The binder covered a surface of a DUF2147 domain-containing protein from Nonlabens that consists largely of strands, with hydrophobic side chains at its centre and charged residues and loops around the rim.

Target: MKKFLLLLIAIPFLSLTTINDRDQFIGKWIDEKEKGFIEFDKEGYVMLGSLDDPYGGKDFVINGKRVSMTYQIFEETTPIQLDIILTEFESGKQKKMLCIAQFISDDKMRLQMDVTGNRPTEFNEEKQVYFNREL

Starting 90-residue minibinder: MSREERERLIKQVIGSKFILVFFIFVVQFVFEDVDDEEKRRGRDGDRRARILRIIDELPEAYDNGFDKEEFKYLLEEFLEEFFEDFEEAF

Predicted starting complex, target first:
Amino acid sequence: MKKFLLLLIAIPFLSLTTINDRDQFIGKWIDEKEKGFIEFDKEGYVMLGSLDDPYGGKDFVINGKRVSMTYQIFEETTPIQLDIILTEFESGKQKKMLCIAQFISDDKMRLQMDVTGNRPTEFNEEKQVYFNREL
Amino acid sequence: MSREERERLIKQVIGSKFILVFFIFVVQFVFEDVDDEEKRRGRDGDRRARILRIIDELPEAYDNGFDKEEFKYLLEEFLEEFFEDFEEAF
């Protein structure tokens, strides 16, 4: 009995210490150089595009099919691994974009996305994109 | 889609590395389930086969270094052959 009670107390403290990295992604991020945005919500959905033409989120349409776009964070690596995931509701068809991320500060980050199927292991100046948090 | 609308979309996509990469990702998602043999057999004279060949070229052109003129050319060919199938995505 006492051993199980101690485990319950420890679990909340451990969970609290790991939430900060995911919370740091939450919000809207602007690439002011090329006028793009990416927005991460607390429910695990992501939107992105130009300011006038957003795509993604919980429920939108691609090629006549209903889809969602979600994100997943793997914090234990350097750089941080980020997956952007499209899922078709009816079929369950899913595709992942394999990304890396780095926070320069609480309000500035860089992302590098991949479309070749190989997650980047380091940043490349020709492929990386810098984002500033929208206040 | 009018020529003017295609030109505006192309300008938007090649004007932002972020939007360009997302565009390629959506194209891959839509065409992921196409049989590899169908891609190879349909190279000549078939509109769908030309579109599928261009899809394989987009990620490779991006990975070998971003060249706005090369991407503009590939994107123009893709939209000319394919845009009506893709209109709701973009």

Binder helix 2 lay across this surface, flanked by contacts from helices 1, 4 and 5. All structures were predicted, and every binding outcome was computed from their interfaces rather than measured. Each variant was made from, and compared with, the best design so far, termed the incumbent.

## Variant 1

Phe22→Gln with Phe29→Asn was predicted to be damaging. In helix 2, Gln22 hydrogen-bonded to target Tyr55 but lost target Met69. Asn29 kept only target Lys95, giving up Ile62, Val67, Leu86 and Lys93. Polar amides probably covered these hydrophobic patches less well than rings.

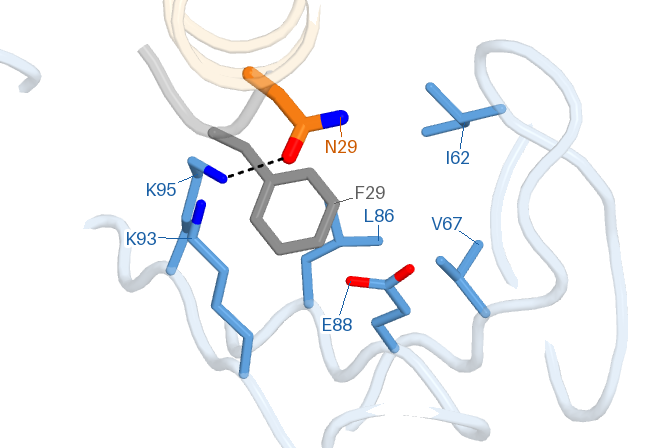
Phe29→Asn near target Ile62, Val67, Leu86 and Lys95, with the old side chain gray, the new orange and target residues blue. The close-ups each come from a single predicted structure, whose polar contacts are dashed; the text follows the consensus of the predictions, so the two can differ.

## Variant 2

Phe18→Leu with Asp63→Gln was predicted to be advantageous, and both were carried forward. Leu18 in helix 2 still packed against target Phe37, Leu48, Met113 and Phe131. In helix 4, Gln63 surrendered a salt bridge to target Lys127 but removed a negative charge beside target Asp114. Relieved repulsion may have helped, although neither mutation was tested alone.

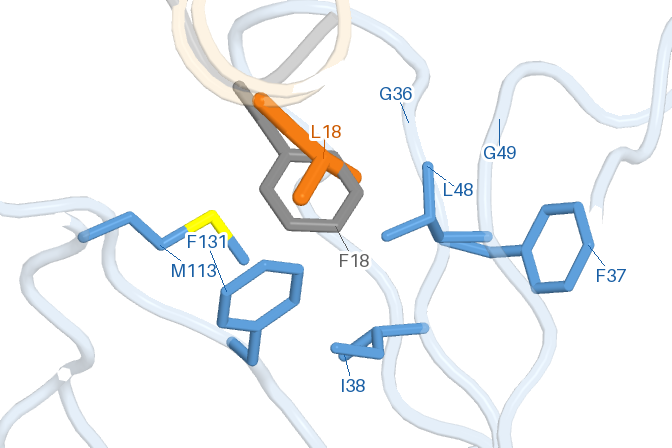
Phe18→Leu among target Phe37, Ile38, Leu48, Met113 and Phe131.

## Variant 3

Glu5→Gln and Gly15→Glu, both in helix 1, were together predicted to be advantageous and joined the incumbent. Position 5 had no stable target contact and position 15 only grazed target Glu34, before and after. Their contacts did not explain the gain, though replacing flexible glycine may have steadied the helix.

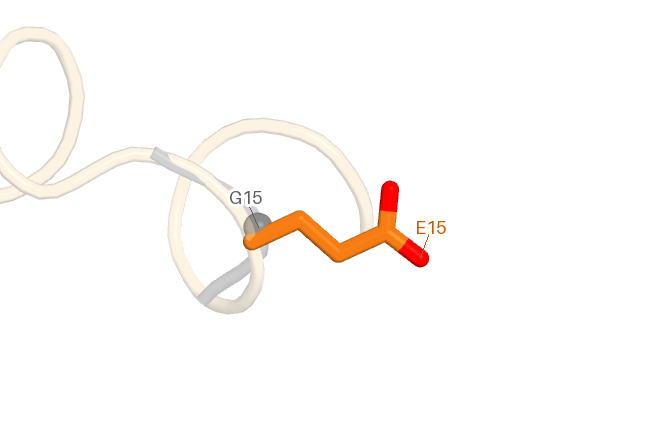
Gly15→Glu, with no target residue near enough to draw.

## Variant 4

The pairing of Lys17→Met and Phe22→Asn was predicted to be severely damaging, and no binding mode could be modelled reliably. Lys17 in helix 2 had formed a salt bridge with target Glu34, while Phe22 had rested on target Leu48, Tyr55 and Met69. Losing both a charged and a hydrophobic anchor was the likely cause.

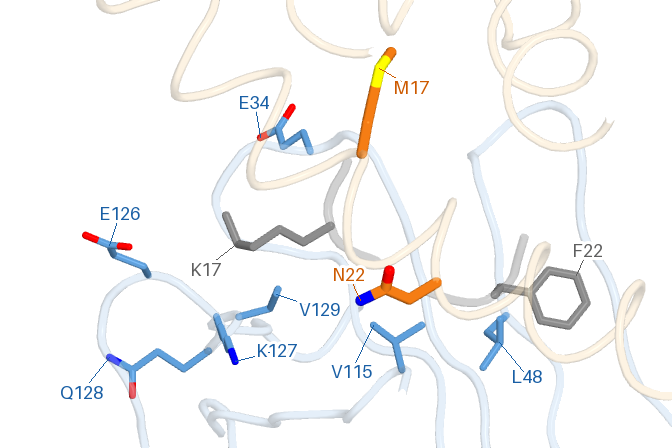
Lys17→Met and Phe22→Asn with target Glu34, Leu48 and Lys127.

## Variant 5

Lys17→Pro with Tyr62→Phe gave a damaging prediction. Pro17 held none of the lysine's contacts, including those with target Glu34, and proline can also distort a helix. Phe62 in helix 4 stayed against target Val115 but no longer reached target Lys127.

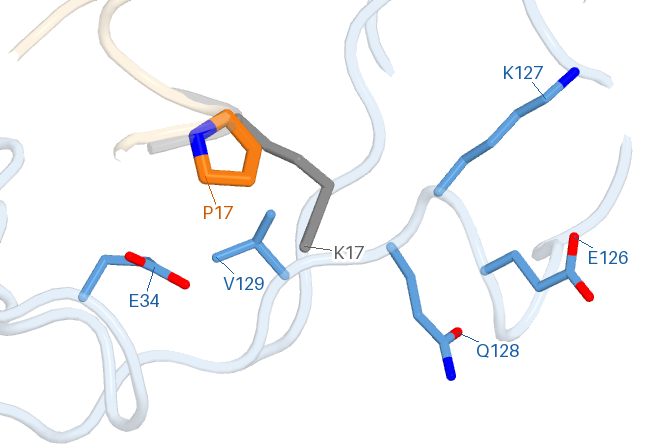
Lys17→Pro near target Glu34, Glu126, Lys127 and Val129.

## Variant 6

Val21→Pro and Phe90→Gln were jointly predicted to be damaging. Pro21 kept target Met113 but lost Met97 and Val115, and may have strained helix 2. The terminal Gln90 added a hydrogen bond to target Tyr55, but binder Arg8 and Gln12 lost their bonds to target Asp53.

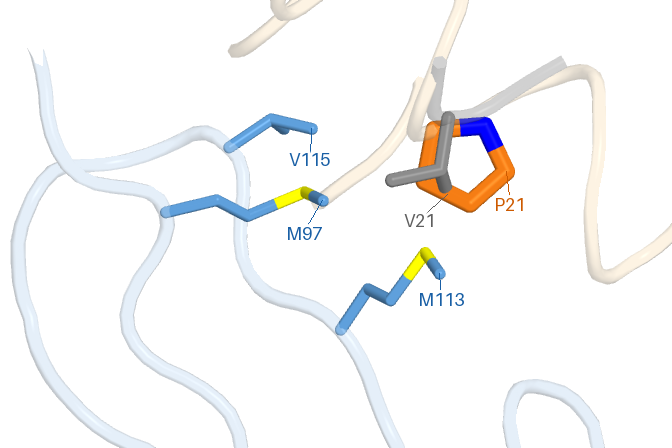
Val21→Pro beside target Met97, Met113 and Val115.

## Variant 7

For Phe22→Asn with Tyr62→Met, the predicted effect was damaging. Asn22 retained target Leu48 without Tyr55 or Met69, and Met62 made no lasting contact. Both positions appeared to benefit from an aromatic ring, although their contributions could not be separated.

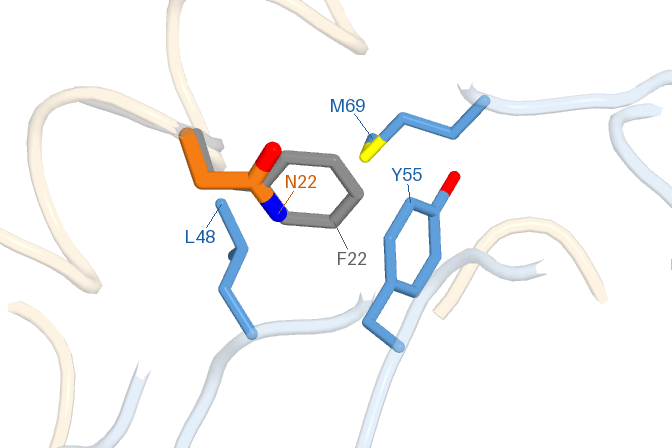
Phe22→Asn with target Leu48, Tyr55 and Met69.

## Variant 8

Gln63→Tyr with Glu88→Leu was predicted to be tolerated, leaving the incumbent unchanged. Tyr63 hydrogen-bonded to target Asp114 and packed against Thr116 and Lys127. Leu88 in helix 5 moved from target Val61 to Asp53, Pro54 and Tyr55. Lost packing at binder Val21 and Phe29 may have offset these gains.

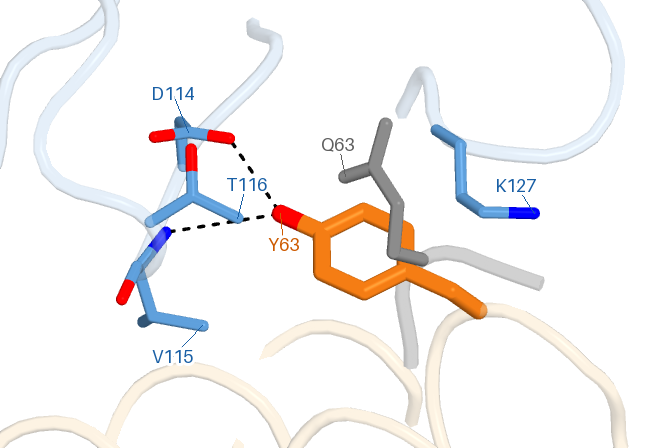
Gln63→Tyr near target Asp114, Thr116 and Lys127.

## Variant 9

Combining Phe29→Tyr with Tyr62→Leu was predicted to be damaging. Tyr29 gained a hydrogen bond to target Glu88 but lost target Val67 and the backbone hydrogen bond to target Lys93. Leu62 let go of target Val115 and Lys127. Either set of losses could have outweighed the new bond.

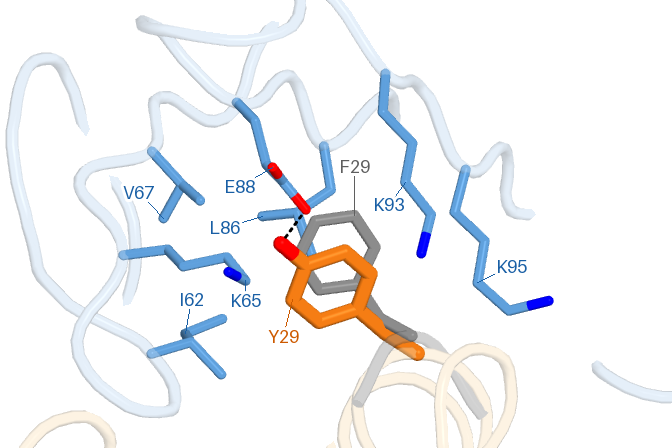
Phe29→Tyr among target Ile62, Val67, Leu86, Glu88 and Lys93.

## Variant 10

Leu9→Ile with Gln63→Trp was predicted to be strongly damaging. The binder shifted: Ile9 in helix 1 met target Asp53, while Trp63 lost target Thr116 and Lys127. Since tyrosine had been accommodated at position 63, the still bulkier indole may have fitted poorly, though Ile9 could have contributed.

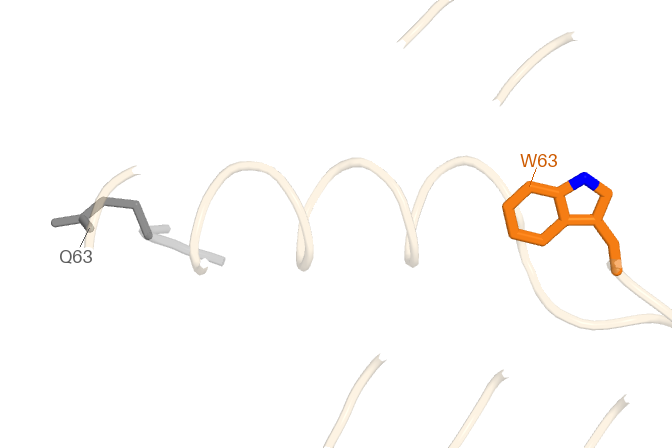
Gln63→Trp, with the old binder laid onto the new pose and no target residue within drawing range.

## Variant 11

Lys17→Leu with Tyr62→Phe was predicted to be highly damaging, and the binder's placement became uncertain. Leucine could not form the salt bridge to target Glu34, and phenylalanine lacked the hydroxyl of a tyrosine that had touched target Val115 and Lys127. Both mutations plausibly loosened the same edge of the site.

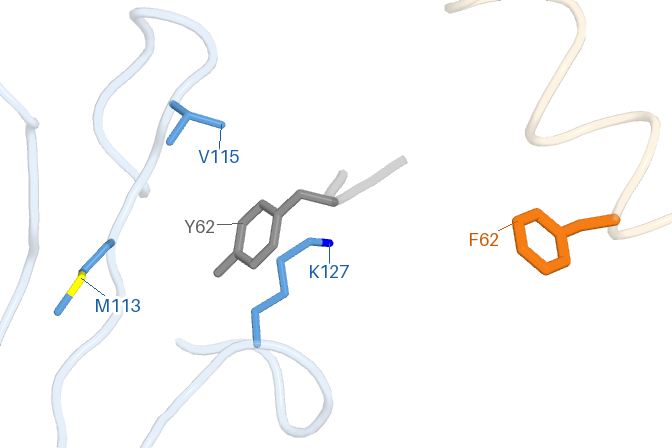
Tyr62→Phe near target Met113, Val115 and Lys127, with the variant laid onto the earlier pose.

## Variant 12

Val21→Ile and Ala89→Arg were together predicted to be damaging. Despite its larger size, Ile21 kept only target Met113, suggesting a poor fit. In helix 5, Arg89 merely brushed target Gly56, and the backbone hydrogen bond from this position to target Val61 disappeared.

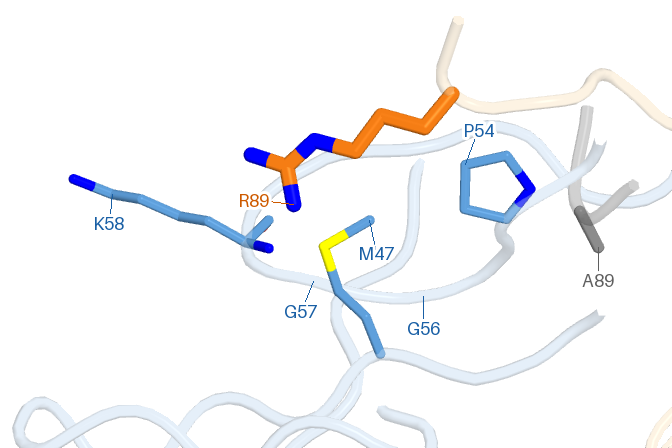
Ala89→Arg near target Pro54, Gly56 and Lys58, with the old binder laid onto the new pose.

## Variant 13

Arg8→Gln with Glu15→Ala was also predicted to be damaging. Neutral Gln8 in helix 1 lost the salt bridge to target Asp53, whereas position 15 still only grazed target Glu34. The missing charge pair was the more visible explanation, but an indirect role for Glu15 remained possible.

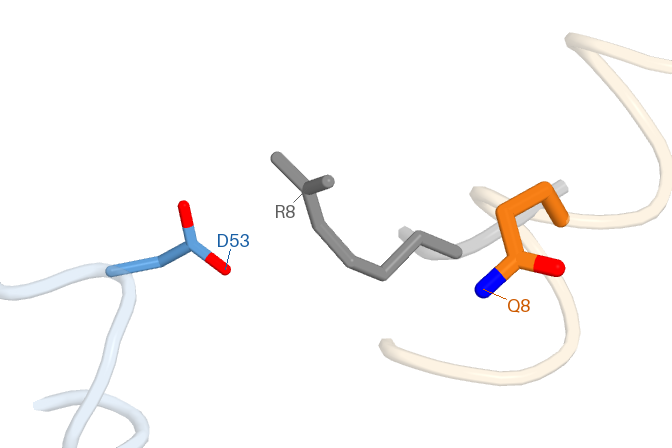
Arg8→Gln beside target Asp53.

## Variant 14

Val21→Ala with Phe25→Leu was predicted to be advantageous and became the incumbent. Ala21 kept target Met97 and Met113 while releasing Val115. Leu25 kept target Leu86, Lys95, Lys96 and Met97 while releasing Ile84. Binder Leu18 now reached target Ile38, so the smaller side chains may have let helix 2 settle better.

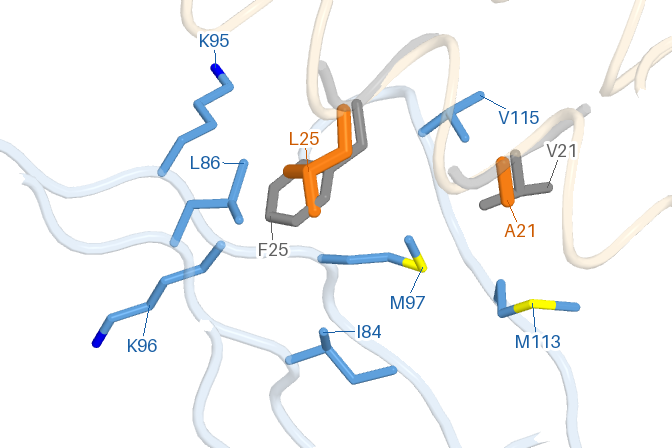
Phe25→Leu and Val21→Ala against target Ile84, Leu86, Met97 and Met113.

## Variant 15

Glu15→Asp with Glu32→Ala was predicted to be tolerated but was not adopted. Position 15 remained acidic and at the fringe of target Glu34, and loop position 32 only skimmed target Lys93 with either side chain. Such marginal contacts were consistent with an unchanged outcome.

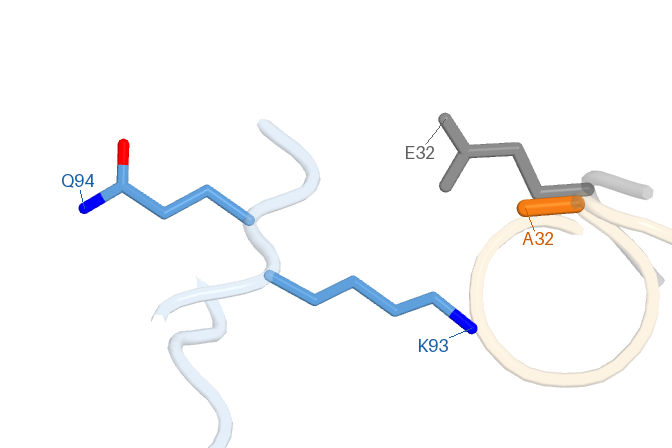
Glu32→Ala near target Lys93 and Gln94.

## Variant 16

The prediction for Lys17→Arg with Phe66→Ala was damaging. Arg17 preserved the salt bridge to target Glu34 and traded packing on target Lys127 for hydrogen bonds to the Glu126 and Gln128 backbone. Loop position 66 had no persistent target contact either way. These contacts offered no clear explanation; removing Phe66 may have disturbed the binder's own packing.

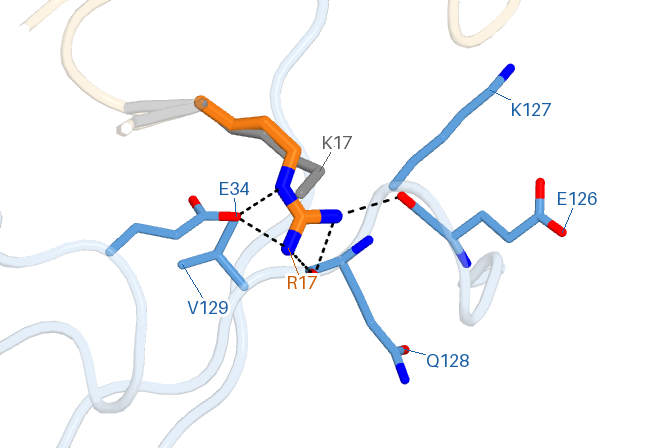
Lys17→Arg near target Glu34, Glu126, Gln128 and Val129.

## Variant 17

Leu25→Phe with Phe86→Ile was predicted to be tolerated, and the incumbent stood. Phe25 regained target Ile84, while binder Ala21 lost target Met97 and binder Leu18 lost target Ile38. Position 86 in helix 5 formed no regular target contact. Either residue thus seemed to suit position 25, hinting that Ala21 mattered more to the earlier gain.

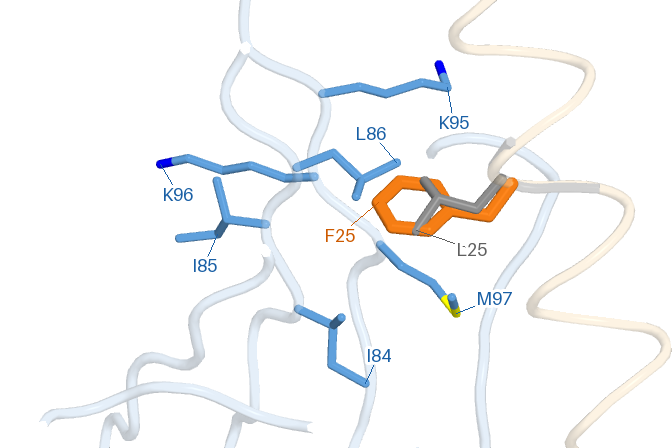
Leu25→Phe against target Ile84, Leu86, Lys95 and Met97.

## The final design

Variant 14 was the best design overall, with a confidently modelled interface and a large predicted advantage over the start. It carried Glu5→Gln, Gly15→Glu, Phe18→Leu, Val21→Ala, Phe25→Leu and Asp63→Gln.

Final sequence: MSREQRERLIKQVIESKLILAFFILVVQFVFEDVDDEEKRRGRDGDRRARILRIIDELPEAYQNGFDKEEFKYLLEEFLEEFFEDFEEAF

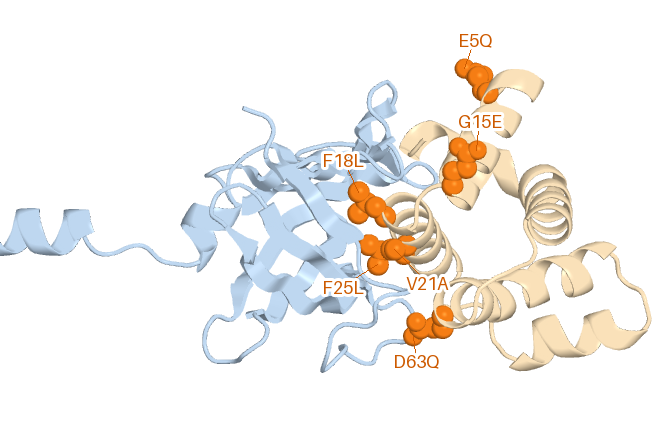
The final complex, with the target pale blue, the binder pale orange and side chains differing from the start as orange spheres.

## What the predictions favored

Because mutations came in pairs, preferences at single positions remained inferences. The predictions favored a hydrophobic face on binder helix 2: leucine at 18 against target Phe37, Leu48 and Phe131, a small alanine at 21 against target Met97 and Met113, and leucine or phenylalanine at 25 against target Leu86. Phenylalanine was preferred at 22, over target Leu48, Tyr55 and Met69, and at 29, beside target Ile62 and Val67.

At the rim, they favored binder Arg8 and Lys17 opposite target Asp53 and Glu34, Tyr62 against target Val115, and neutral glutamine or tyrosine at 63 near target Asp114. Binder Ala89, whose backbone paired with target Val61, was best retained. They disfavored variants with polar residues at 22 or 29, proline in helix 2, uncharged residues at 8 or 17, replacements for Tyr62, or tryptophan at 63.